User: The target is a CBS domain-containing protein from bacteria.
Target sequence: MQVKGLTPDDFAINHPAGQLGKRLTLKVADLMHSGADNPTIAGGAVWMDIVKRISDGGLGAVNIVDDAGRLAGIITDGDLRRAIQRLDPSALASLRCDEIMTRNPTVAHPELLAYDALQLMEDRPSQISVLPVVDEDRVCVGLIRLHDIVRSGL
The starting binder is a minibinder: MSSSARRRLLREEARLLLKLLIRFAARDFGAAAGDAEDLLDYYFDDDDDDFLDYFYDNFLRRYIPEDSDFYQAFQRFLNYFRRQLAAA

Modelled complex:
């Protein structure tokens, strides 16, 4: 039975089954920030370069990569905030990415379902709000945030 | 690097850091980050160091608990940039 003013397609989109369909089809690759929007920086970069890259990227995190583009770690603005609270400004001026980054972050793969990425973020003792995205060779291809998944309607 | 170029770099570094700290404070203390960032940029354009005093008087003192480690960290950074700019 059709609801007044709705087609079968409209009904499916606005029905709970449509949201459930997103859980089965949306992938990390569909929601991740990639290419020029993937905020990356080298491990030897210093404090102000980190601040600039996080500010320019607007995503609250930056992926740290090696010369081959493979993921070395991640820095979040929470990490920057903790560094600011702990260190004197002169010590921060020479601080490098590889001194404060999280070296073995939880990662996602582009083909992972977005709903499963959400579970990775939530199924931990401490909440994780952002995941680096890597391919099968651990080349960093993107960044996905909890916010990105929530905005998709999952 | 010339004295003028170093001063411009230091001012830009302070501006970027203060914007980041405003965003942190908005999350934690309910401050209106967008308006504060715009007003910081307004004072920054005067090509003097008054934007540091603006941040202290109109943001840090108003919105950040004075007894917090966060407030003391902000003061350390403001004092650092004041000294660096004075020496430039």
């Amino acid at each position: 039975m059709q609801v007044k003013g709705l087609t079968p397609d409209d009904f499916a989109i606005n029905h709970p089954a449509g949201q459930l369909g997103k859980r089965l089809t949306l992938k990390v690759a569909d929601l991740m920030h990639s290419g020029a929007d993937n905020p990356t920086i080298a491990g030897g970069a210093v404090w102000m370069d980190i601040v600039k890259r996080i500010s320019d990227g607007g995503l609250g995190a930056v992926n740290i990569v090696d010369d081959a583009g493979r993921l070395a770690g991640i820095i979040t603005d929470g990490d920057l905030r903790r560094a600011i609270q702990r260190l004197d400004p002169s010590a921060l001026a020479s601080l490098r990415c590889d001194e404060i980054m999280t070296r073995n972050p939880t990662v996602a793969h582009p083909e992972l379902l977005a709903y499963d990425a959400l579970q990775l973020m939530e199924d931990r003792p401490s909440q994780i709000s952002v995941l680096p995205v890597v391919d099968e060779d651990r080349v960093c291809v993107g960044l996905i945030r909890l916010h990105d998944i929530v905005r998709s309607g999952l | 690097m010339s004295s003028s170029a170093r001063r411009r770099l230091l001012r830009e570094e302070a501006r970027l850091l203060l914007k980041l700290l405003i965003r942190f404070a908005a999350r934690d203390f309910g401050a209106a980050a967008g308006d504060a960032e715009d007003l910081l940029d307004y004072y920054f354009d005067d090509d003097d160091d008054d934007f540091l005093d603006y941040f202290y008087d109109n943001f840090l003192r108003r919105y950040i608990p004075e007894d917090s480690d966060f407030y003391q960290a902000f003061q350390r950074f403001l004092n650092y940039f004041r000294r660096q700019l004075a020496a430039a």
Both the interfaces and the binding effects discussed here come from computer models, with no laboratory measurement behind them. Take helix 1 of the binder first: leucine 17 to asparagine, together with arginine 27 to glutamate. How does that variant compare with the start?

Reply: It is predicted to bind better, so both replacements carry forward and this becomes the running best. In the starting model, the binder's Leu17 only grazes the target's Trp47, Val51 and Ile84, while Asn17 hydrogen-bonds to Trp47. Arg27 pairs with the target's Asp77 but also sits near Arg81, a like charge; Glu27 forms a salt bridge with Arg81 instead. Removing that repulsion may help, though the two changes come together and can't be credited separately.

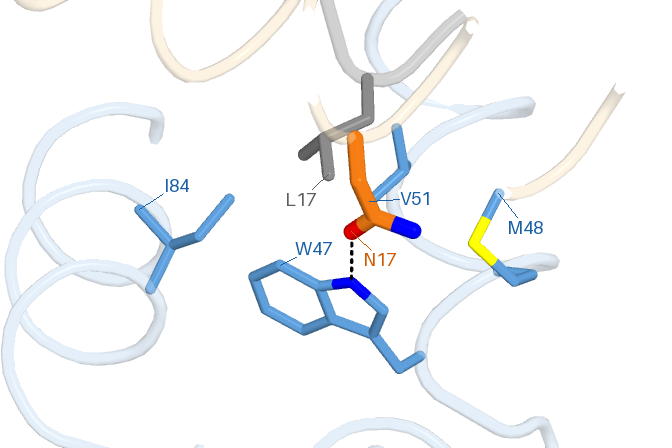
Leucine 17 to asparagine on the binder, with the old side chain in gray, the new one in orange and the target's Trp47, Met48, Val51 and Ile84 in blue. Throughout, dashed lines are the polar contacts of just the one model drawn; the text follows the consensus of the predictions, so the two can differ.

User: Staying on helix 1, what about phenylalanine 24 to tyrosine with glutamate 27 to alanine?

Reply: This one ranks lower than the running best, which stays as it was. Phe24 lies against the target's Asp77, Leu80, Arg81 and Ile84. Tyr24 keeps all of those contacts in the model and adds hydrogen bonds to Asp77, both to its side chain and to its backbone. Ala27, by contrast, gives up the salt bridge to Arg81 and is left with only a slight touch there. The lost charge pairing is a plausible cause, but tyrosine's share is not isolated.

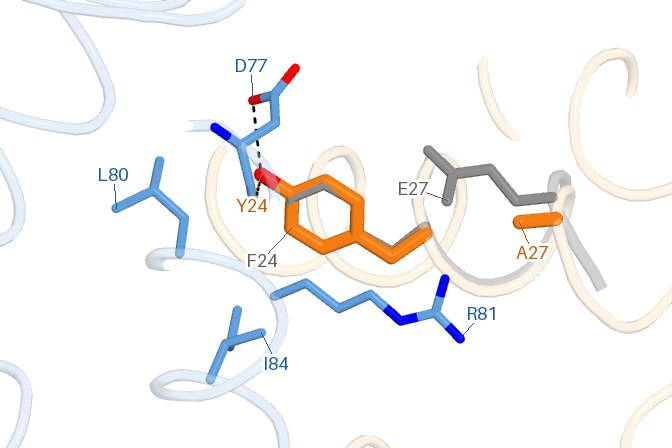
Phenylalanine 24 to tyrosine and glutamate 27 to alanine, with the target's Asp77, Leu80, Arg81 and Ile84.

User: Next, leucine 21 to methionine on helix 1 and phenylalanine 70 to threonine on helix 4?

Reply: The model sees almost no difference in binding, and the running best is kept. Met21 rests on the target's Ile84 just as Leu21 does, one flexible apolar side chain standing in for another. Phe70 lies against Arg81 and Gln85, whereas Thr70 hydrogen-bonds to Gln85. Elsewhere, the binder's Phe74 gains contact with Ile84, and Arg76 loses its hydrogen bond to the backbone of Gln85. Gains and losses may roughly cancel.

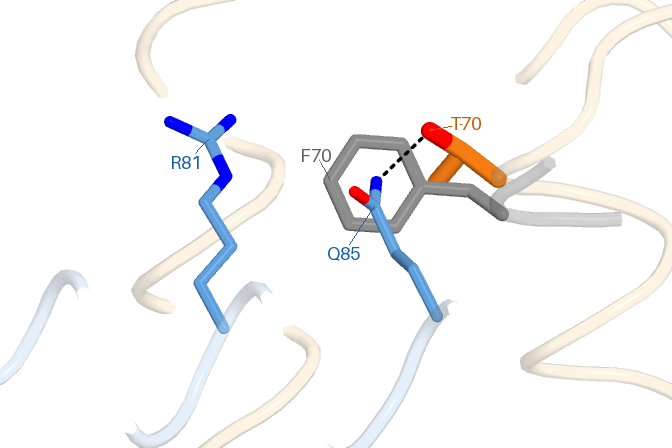
Phenylalanine 70 to threonine, beside the target's Arg81 and Gln85.

User: And glutamate 13 to glutamine on helix 1, with alanine 73 to leucine on helix 4?

Reply: Again the prediction hardly moves, so neither replacement is kept. Gln13 sits on the target's Met48 as Glu13 does, which suggests that the negative charge matters little there. Ala73 merely brushes Ile84 and Gln85, and the larger Leu73 makes firm contact with both. In the same model, however, Phe70 no longer touches Gln85, and Arg76 again loses its hydrogen bond to that residue's backbone.

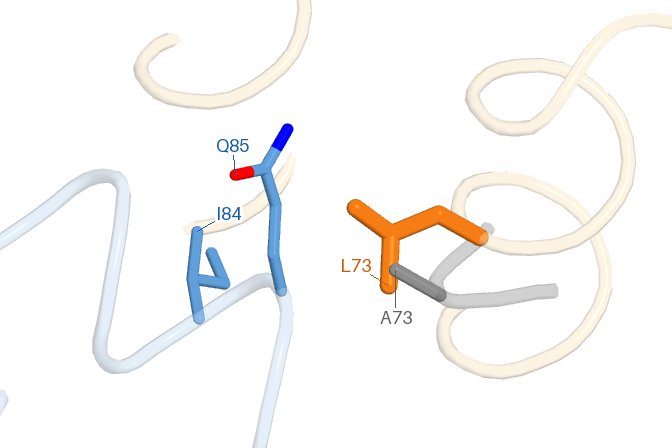
Alanine 73 to leucine, with the target's Ile84 and Gln85.

User: How does leucine 20 to isoleucine fare, combined with phenylalanine 70 to tyrosine?

Reply: That variant is less likely to bind, by the model, and the running best stands. Leu20, on helix 1, touches the target's Trp47, Val51 and Leu80; Ile20 keeps only Val51. Tyr70 still lies against Arg81 but loses Gln85. Arg76 shifts its hydrogen bond from the backbone of Gln85 to that of Ile84. Isoleucine is as greasy as leucine but differently shaped, so a poorer fit at position 20 may contribute.

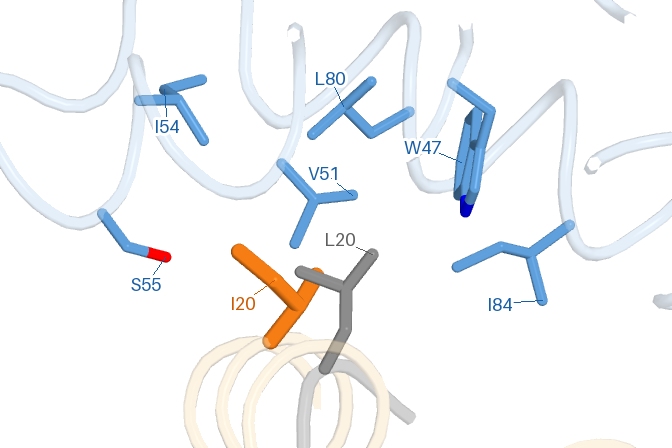
Leucine 20 to isoleucine, among the target's Trp47, Val51, Ile54, Ser55, Leu80 and Ile84.

User: Now two on helix 4: alanine 73 to threonine and phenylalanine 77 to glutamine?

Reply: Here the model predicts tighter binding, and with both replacements carried forward there is a new running best. Thr73 makes firm contact with the target's Ile84 and Gln85, which Ala73 only grazes. Gln77 holds on to Ile84 and Pro89 but gives up Leu92, which Phe77 reaches. On helix 1, Leu9 gains Met48 and Asn17 gains Ile84, while Phe24 loses Ile84. A polar side chain seems tolerable at the edge of this surface, but the pair can't be split.

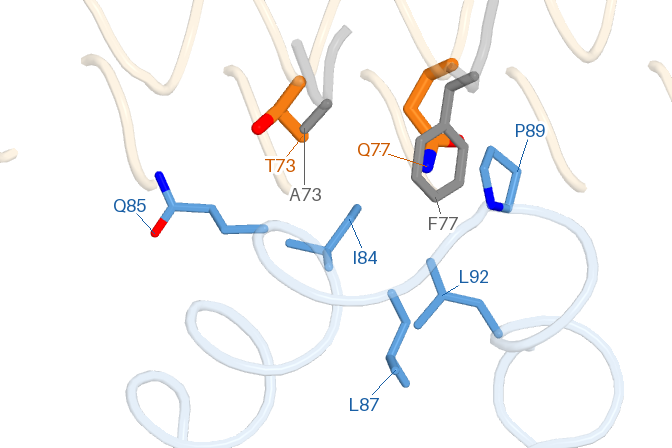
Alanine 73 to threonine and phenylalanine 77 to glutamine, with the target's Ile84, Gln85, Leu87, Pro89 and Leu92.

User: Back on helix 1, what happens with phenylalanine 24 to alanine plus aspartate 28 to asparagine?

Reply: Predicted binding drops sharply, and the running best is unchanged. Phe24 covers the target's Asp77, Leu80 and Arg81, while the small Ala24 reaches only Arg81. Asp28 has a salt bridge with Arg81; Asn28, which carries no charge, has no steady contact with the target. Arg23 also loses its salt bridge with Asp77. Lost apolar surface and lost charge pairing could both be at work.

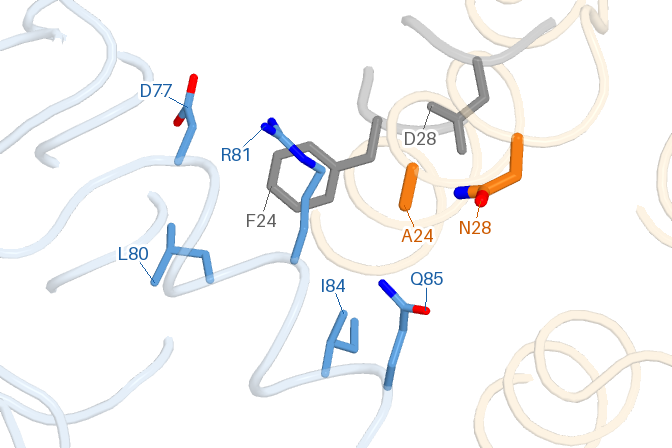
Phenylalanine 24 to alanine and aspartate 28 to asparagine, near the target's Asp77, Leu80, Arg81, Ile84 and Gln85.

User: Suppose the same two positions take polar side chains: phenylalanine 24 to glutamine and aspartate 28 to serine?

Reply: The result is another large predicted loss, so the running best remains. The model no longer places the binder reliably, and new contacts can't be read from it. What is given up is clear enough: Phe24's hold on Asp77, Leu80 and Arg81, and Asp28's salt bridge with Arg81. Glutamine is polar and serine uncharged, so neither is a natural substitute for what it replaces.

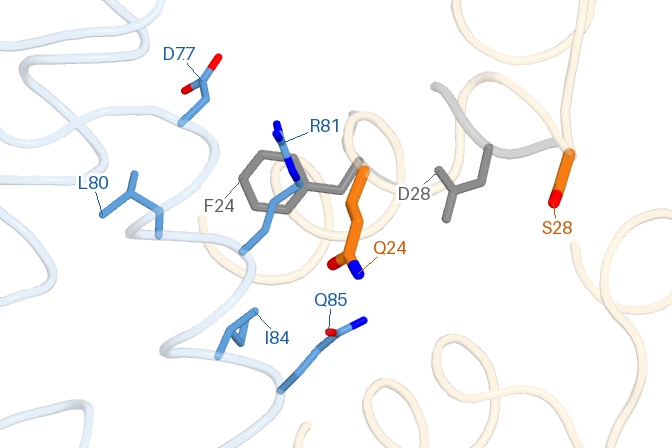
Phenylalanine 24 to glutamine and aspartate 28 to serine, with the target's Asp77, Leu80, Arg81, Ile84 and Gln85.

User: What if helix 1 gains aromatic rings, with glutamate 13 to tyrosine and asparagine 17 to phenylalanine?

Reply: It is predicted to bind more weakly than the running best, which is retained. Tyr13 adds a hydrogen bond and packing against the target's Trp47 while keeping Met48. Phe17 touches Trp47, Ile84 and Leu92, but Asn17's hydrogen bond to Trp47 is gone. Leu20 also loses Trp47 and Val51. The bulky rings may displace Leu20, so added contacts at two positions don't guarantee a better interface.

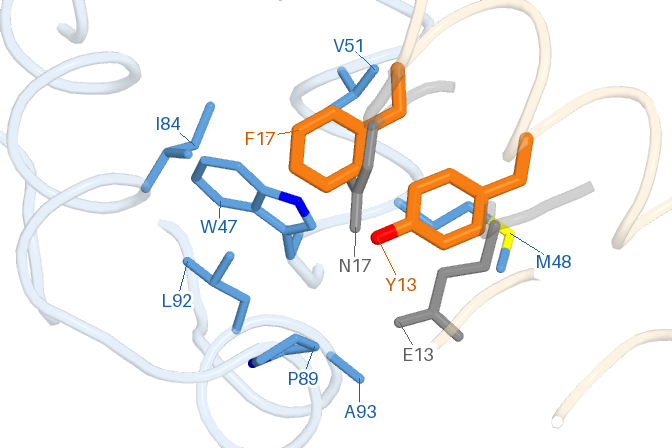
Asparagine 17 to phenylalanine and glutamate 13 to tyrosine, with the target's Trp47, Met48, Val51, Ile84, Pro89, Leu92 and Ala93.

User: And asparagine 17 to phenylalanine with phenylalanine 24 to leucine instead?

Reply: This variant too ranks below the running best, so nothing is carried forward. Phe17 keeps Ile84 but again lacks the hydrogen bond to Trp47. Leu24 stays on Asp77 and Arg81 and loses Leu80. Nearby, Leu9 loses Met48, Leu20 loses Trp47 and Leu21 loses Ile84. Leucine is apolar but has no aromatic ring, which may make it a lesser match at position 24.

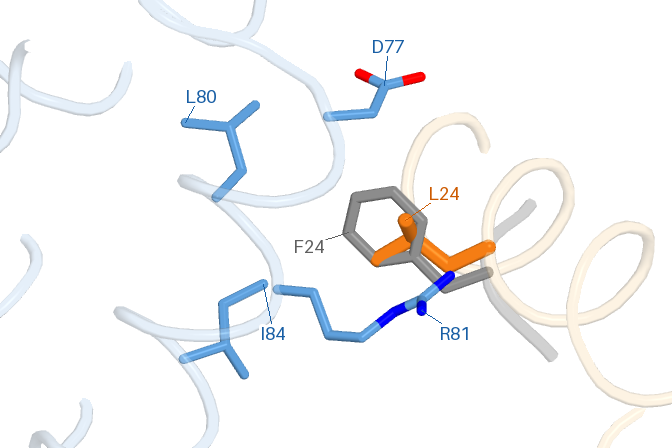
Phenylalanine 24 to leucine, with the target's Asp77, Leu80, Arg81 and Ile84.

User: Next, leucine 21 to threonine on helix 1 and glutamine 77 to methionine on helix 4?

Reply: By the model, it is about as likely to bind as the running best, which therefore stays. Thr21 only skims Ile84, where Leu21 sits firmly. Met77 keeps Ile84 but loses Pro89. Leu20 and Phe24 both pick up Ile84, while Leu9 loses Met48 and Asn17 loses Ile84. The neighbours' new contacts with Ile84 may compensate for the smaller side chain at position 21.

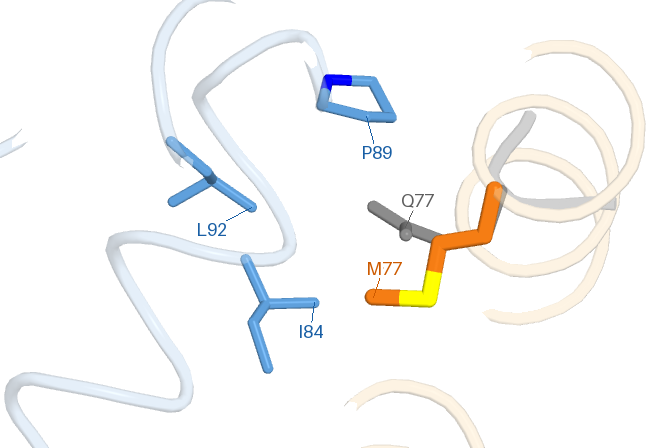
Glutamine 77 to methionine, beside the target's Ile84, Pro89 and Leu92.

User: How about glutamate 12 to tyrosine and phenylalanine 24 to tryptophan, both on helix 1?

Reply: The prediction is weaker binding, and the running best holds. Glu12 scarcely meets Met48, and Tyr12 scarcely meets Lys52, so little changes there. Trp24 touches Leu80, Arg81 and Ile84 but loses Asp77, and Leu20 loses both Trp47 and Leu80. Tryptophan is aromatic like phenylalanine but larger, and its extra bulk may disturb the packing around it.

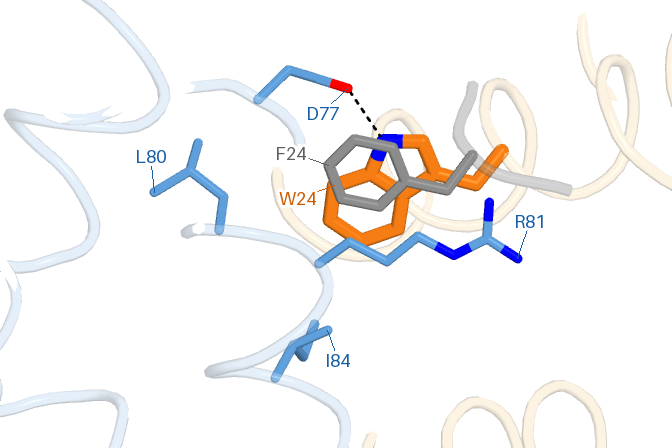
Phenylalanine 24 to tryptophan, with the target's Asp77, Leu80, Arg81 and Ile84.

User: And glutamate 13 to glycine with leucine 21 to arginine?

Reply: It ranks far lower, leaving the running best in place. The modelled pose is too uncertain to yield new contacts. Before the change, Glu13 rests on Met48 and Leu21 on Ile84. Glycine has no side chain to offer, and arginine brings a positive charge to a spot where leucine meets an apolar residue. Either could hurt, and the pair doesn't show which matters more.

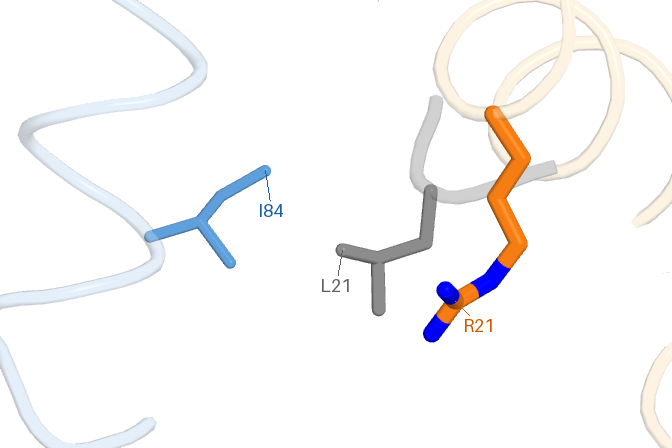
Leucine 21 to arginine, with the target's Ile84.

User: Then leucine 20 to lysine on helix 1 and glutamine 77 to arginine on helix 4?

Reply: Predicted binding is much worse, and the running best survives. Once more the model gives no dependable placement. Leu20 normally touches Trp47, Val51 and Leu80, and Gln77 touches Ile84 and Pro89. Putting a charged lysine among largely apolar neighbours is a likely problem, although the arginine may add to it.

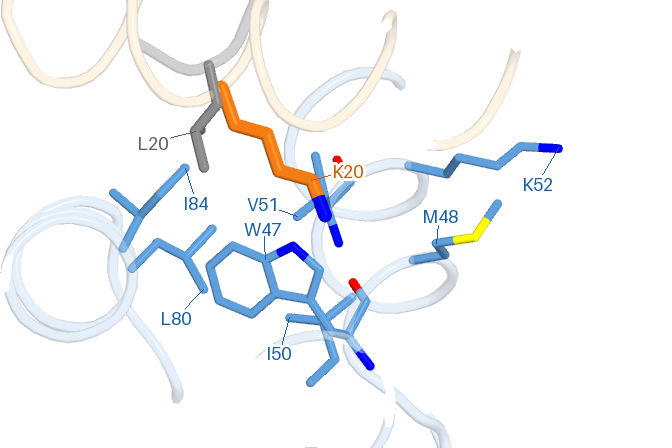
Leucine 20 to lysine, the variant laid onto the earlier design's pose, with the target's Trp47, Met48, Ile50, Val51, Lys52, Leu80 and Ile84.

User: What about tyrosine 54 to alanine on helix 3, with phenylalanine 70 to isoleucine on helix 4?

Reply: The model ranks this variant higher, and both replacements join the running best. The contacts don't explain why. Position 54 has no steady contact with the target before or after, and Ile70 only brushes Arg81 and Gln85, which Phe70 holds more firmly.

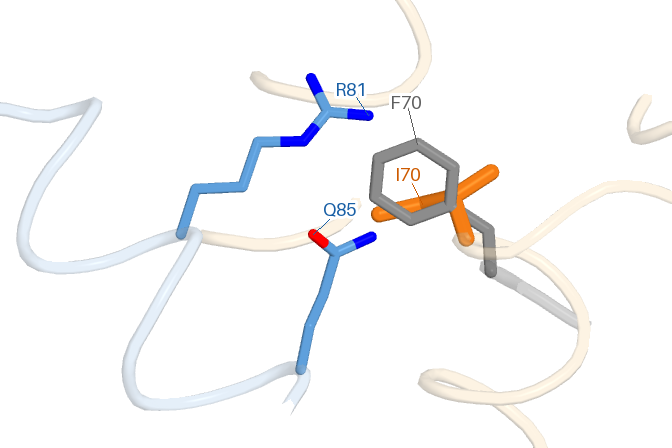
Phenylalanine 70 to isoleucine, with the target's Arg81 and Gln85.

User: Which design is the overall best, and what does it teach about this target?

Reply: The last variant is the overall best, and it is predicted to bind far better than the start. It carries asparagine 17, glutamate 27, alanine 54, isoleucine 70, threonine 73 and glutamine 77.
Final binder: MSSSARRRLLREEARLNLKLLIRFAAEDFGAAAGDAEDLLDYYFDDDDDDFLDAFYDNFLRRYIPEDSDIYQTFQRQLNYFRRQLAAA

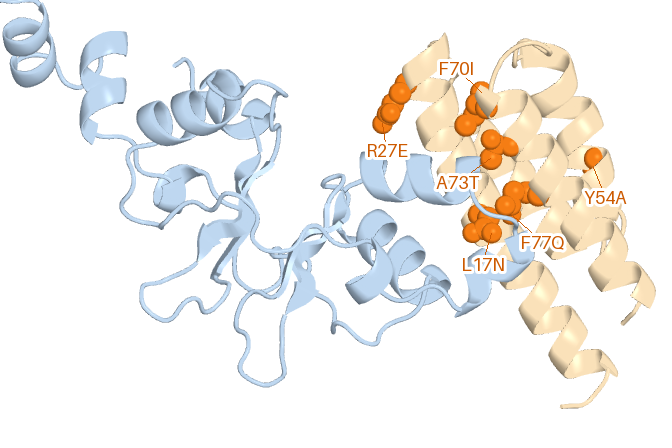
The whole final complex, with the target in pale blue, the binder in pale orange and the side chains that differ from the start as orange spheres.

As for what the target wants, the predictions favor an apolar helix 1 stripe flanked by charges. Leu20 meets Trp47, Val51 and Leu80, and both isoleucine and lysine there appear in weaker variants. Phe24 covers Asp77, Leu80 and Arg81; every substitute tried there comes with a predicted loss, though always alongside another change. Position 21 accepts methionine or threonine, but arginine appears in a much weaker variant.

Around that stripe, polarity and charge should match the target. Asn17 hydrogen-bonds to Trp47, and phenylalanine there accompanies a loss both times. Asp28 pairs with Arg81, and Arg23 with Asp77. Glu27 is less clear-cut: it arrives with a gain and its removal with a loss, yet in the final model it sits near Asp77, a like charge.

Helix 4 is more forgiving. Thr73 rests on Ile84 and Gln85, and Gln77 on Ile84 and Pro89; leucine at 73 or methionine at 77 changes little, while arginine at 77 appears in a much weaker variant. At position 70, strong contact seems unnecessary. The main things to avoid are charge within the apolar stripe, loss of the Asp28 pairing, and extra bulk that costs Leu20 its contacts.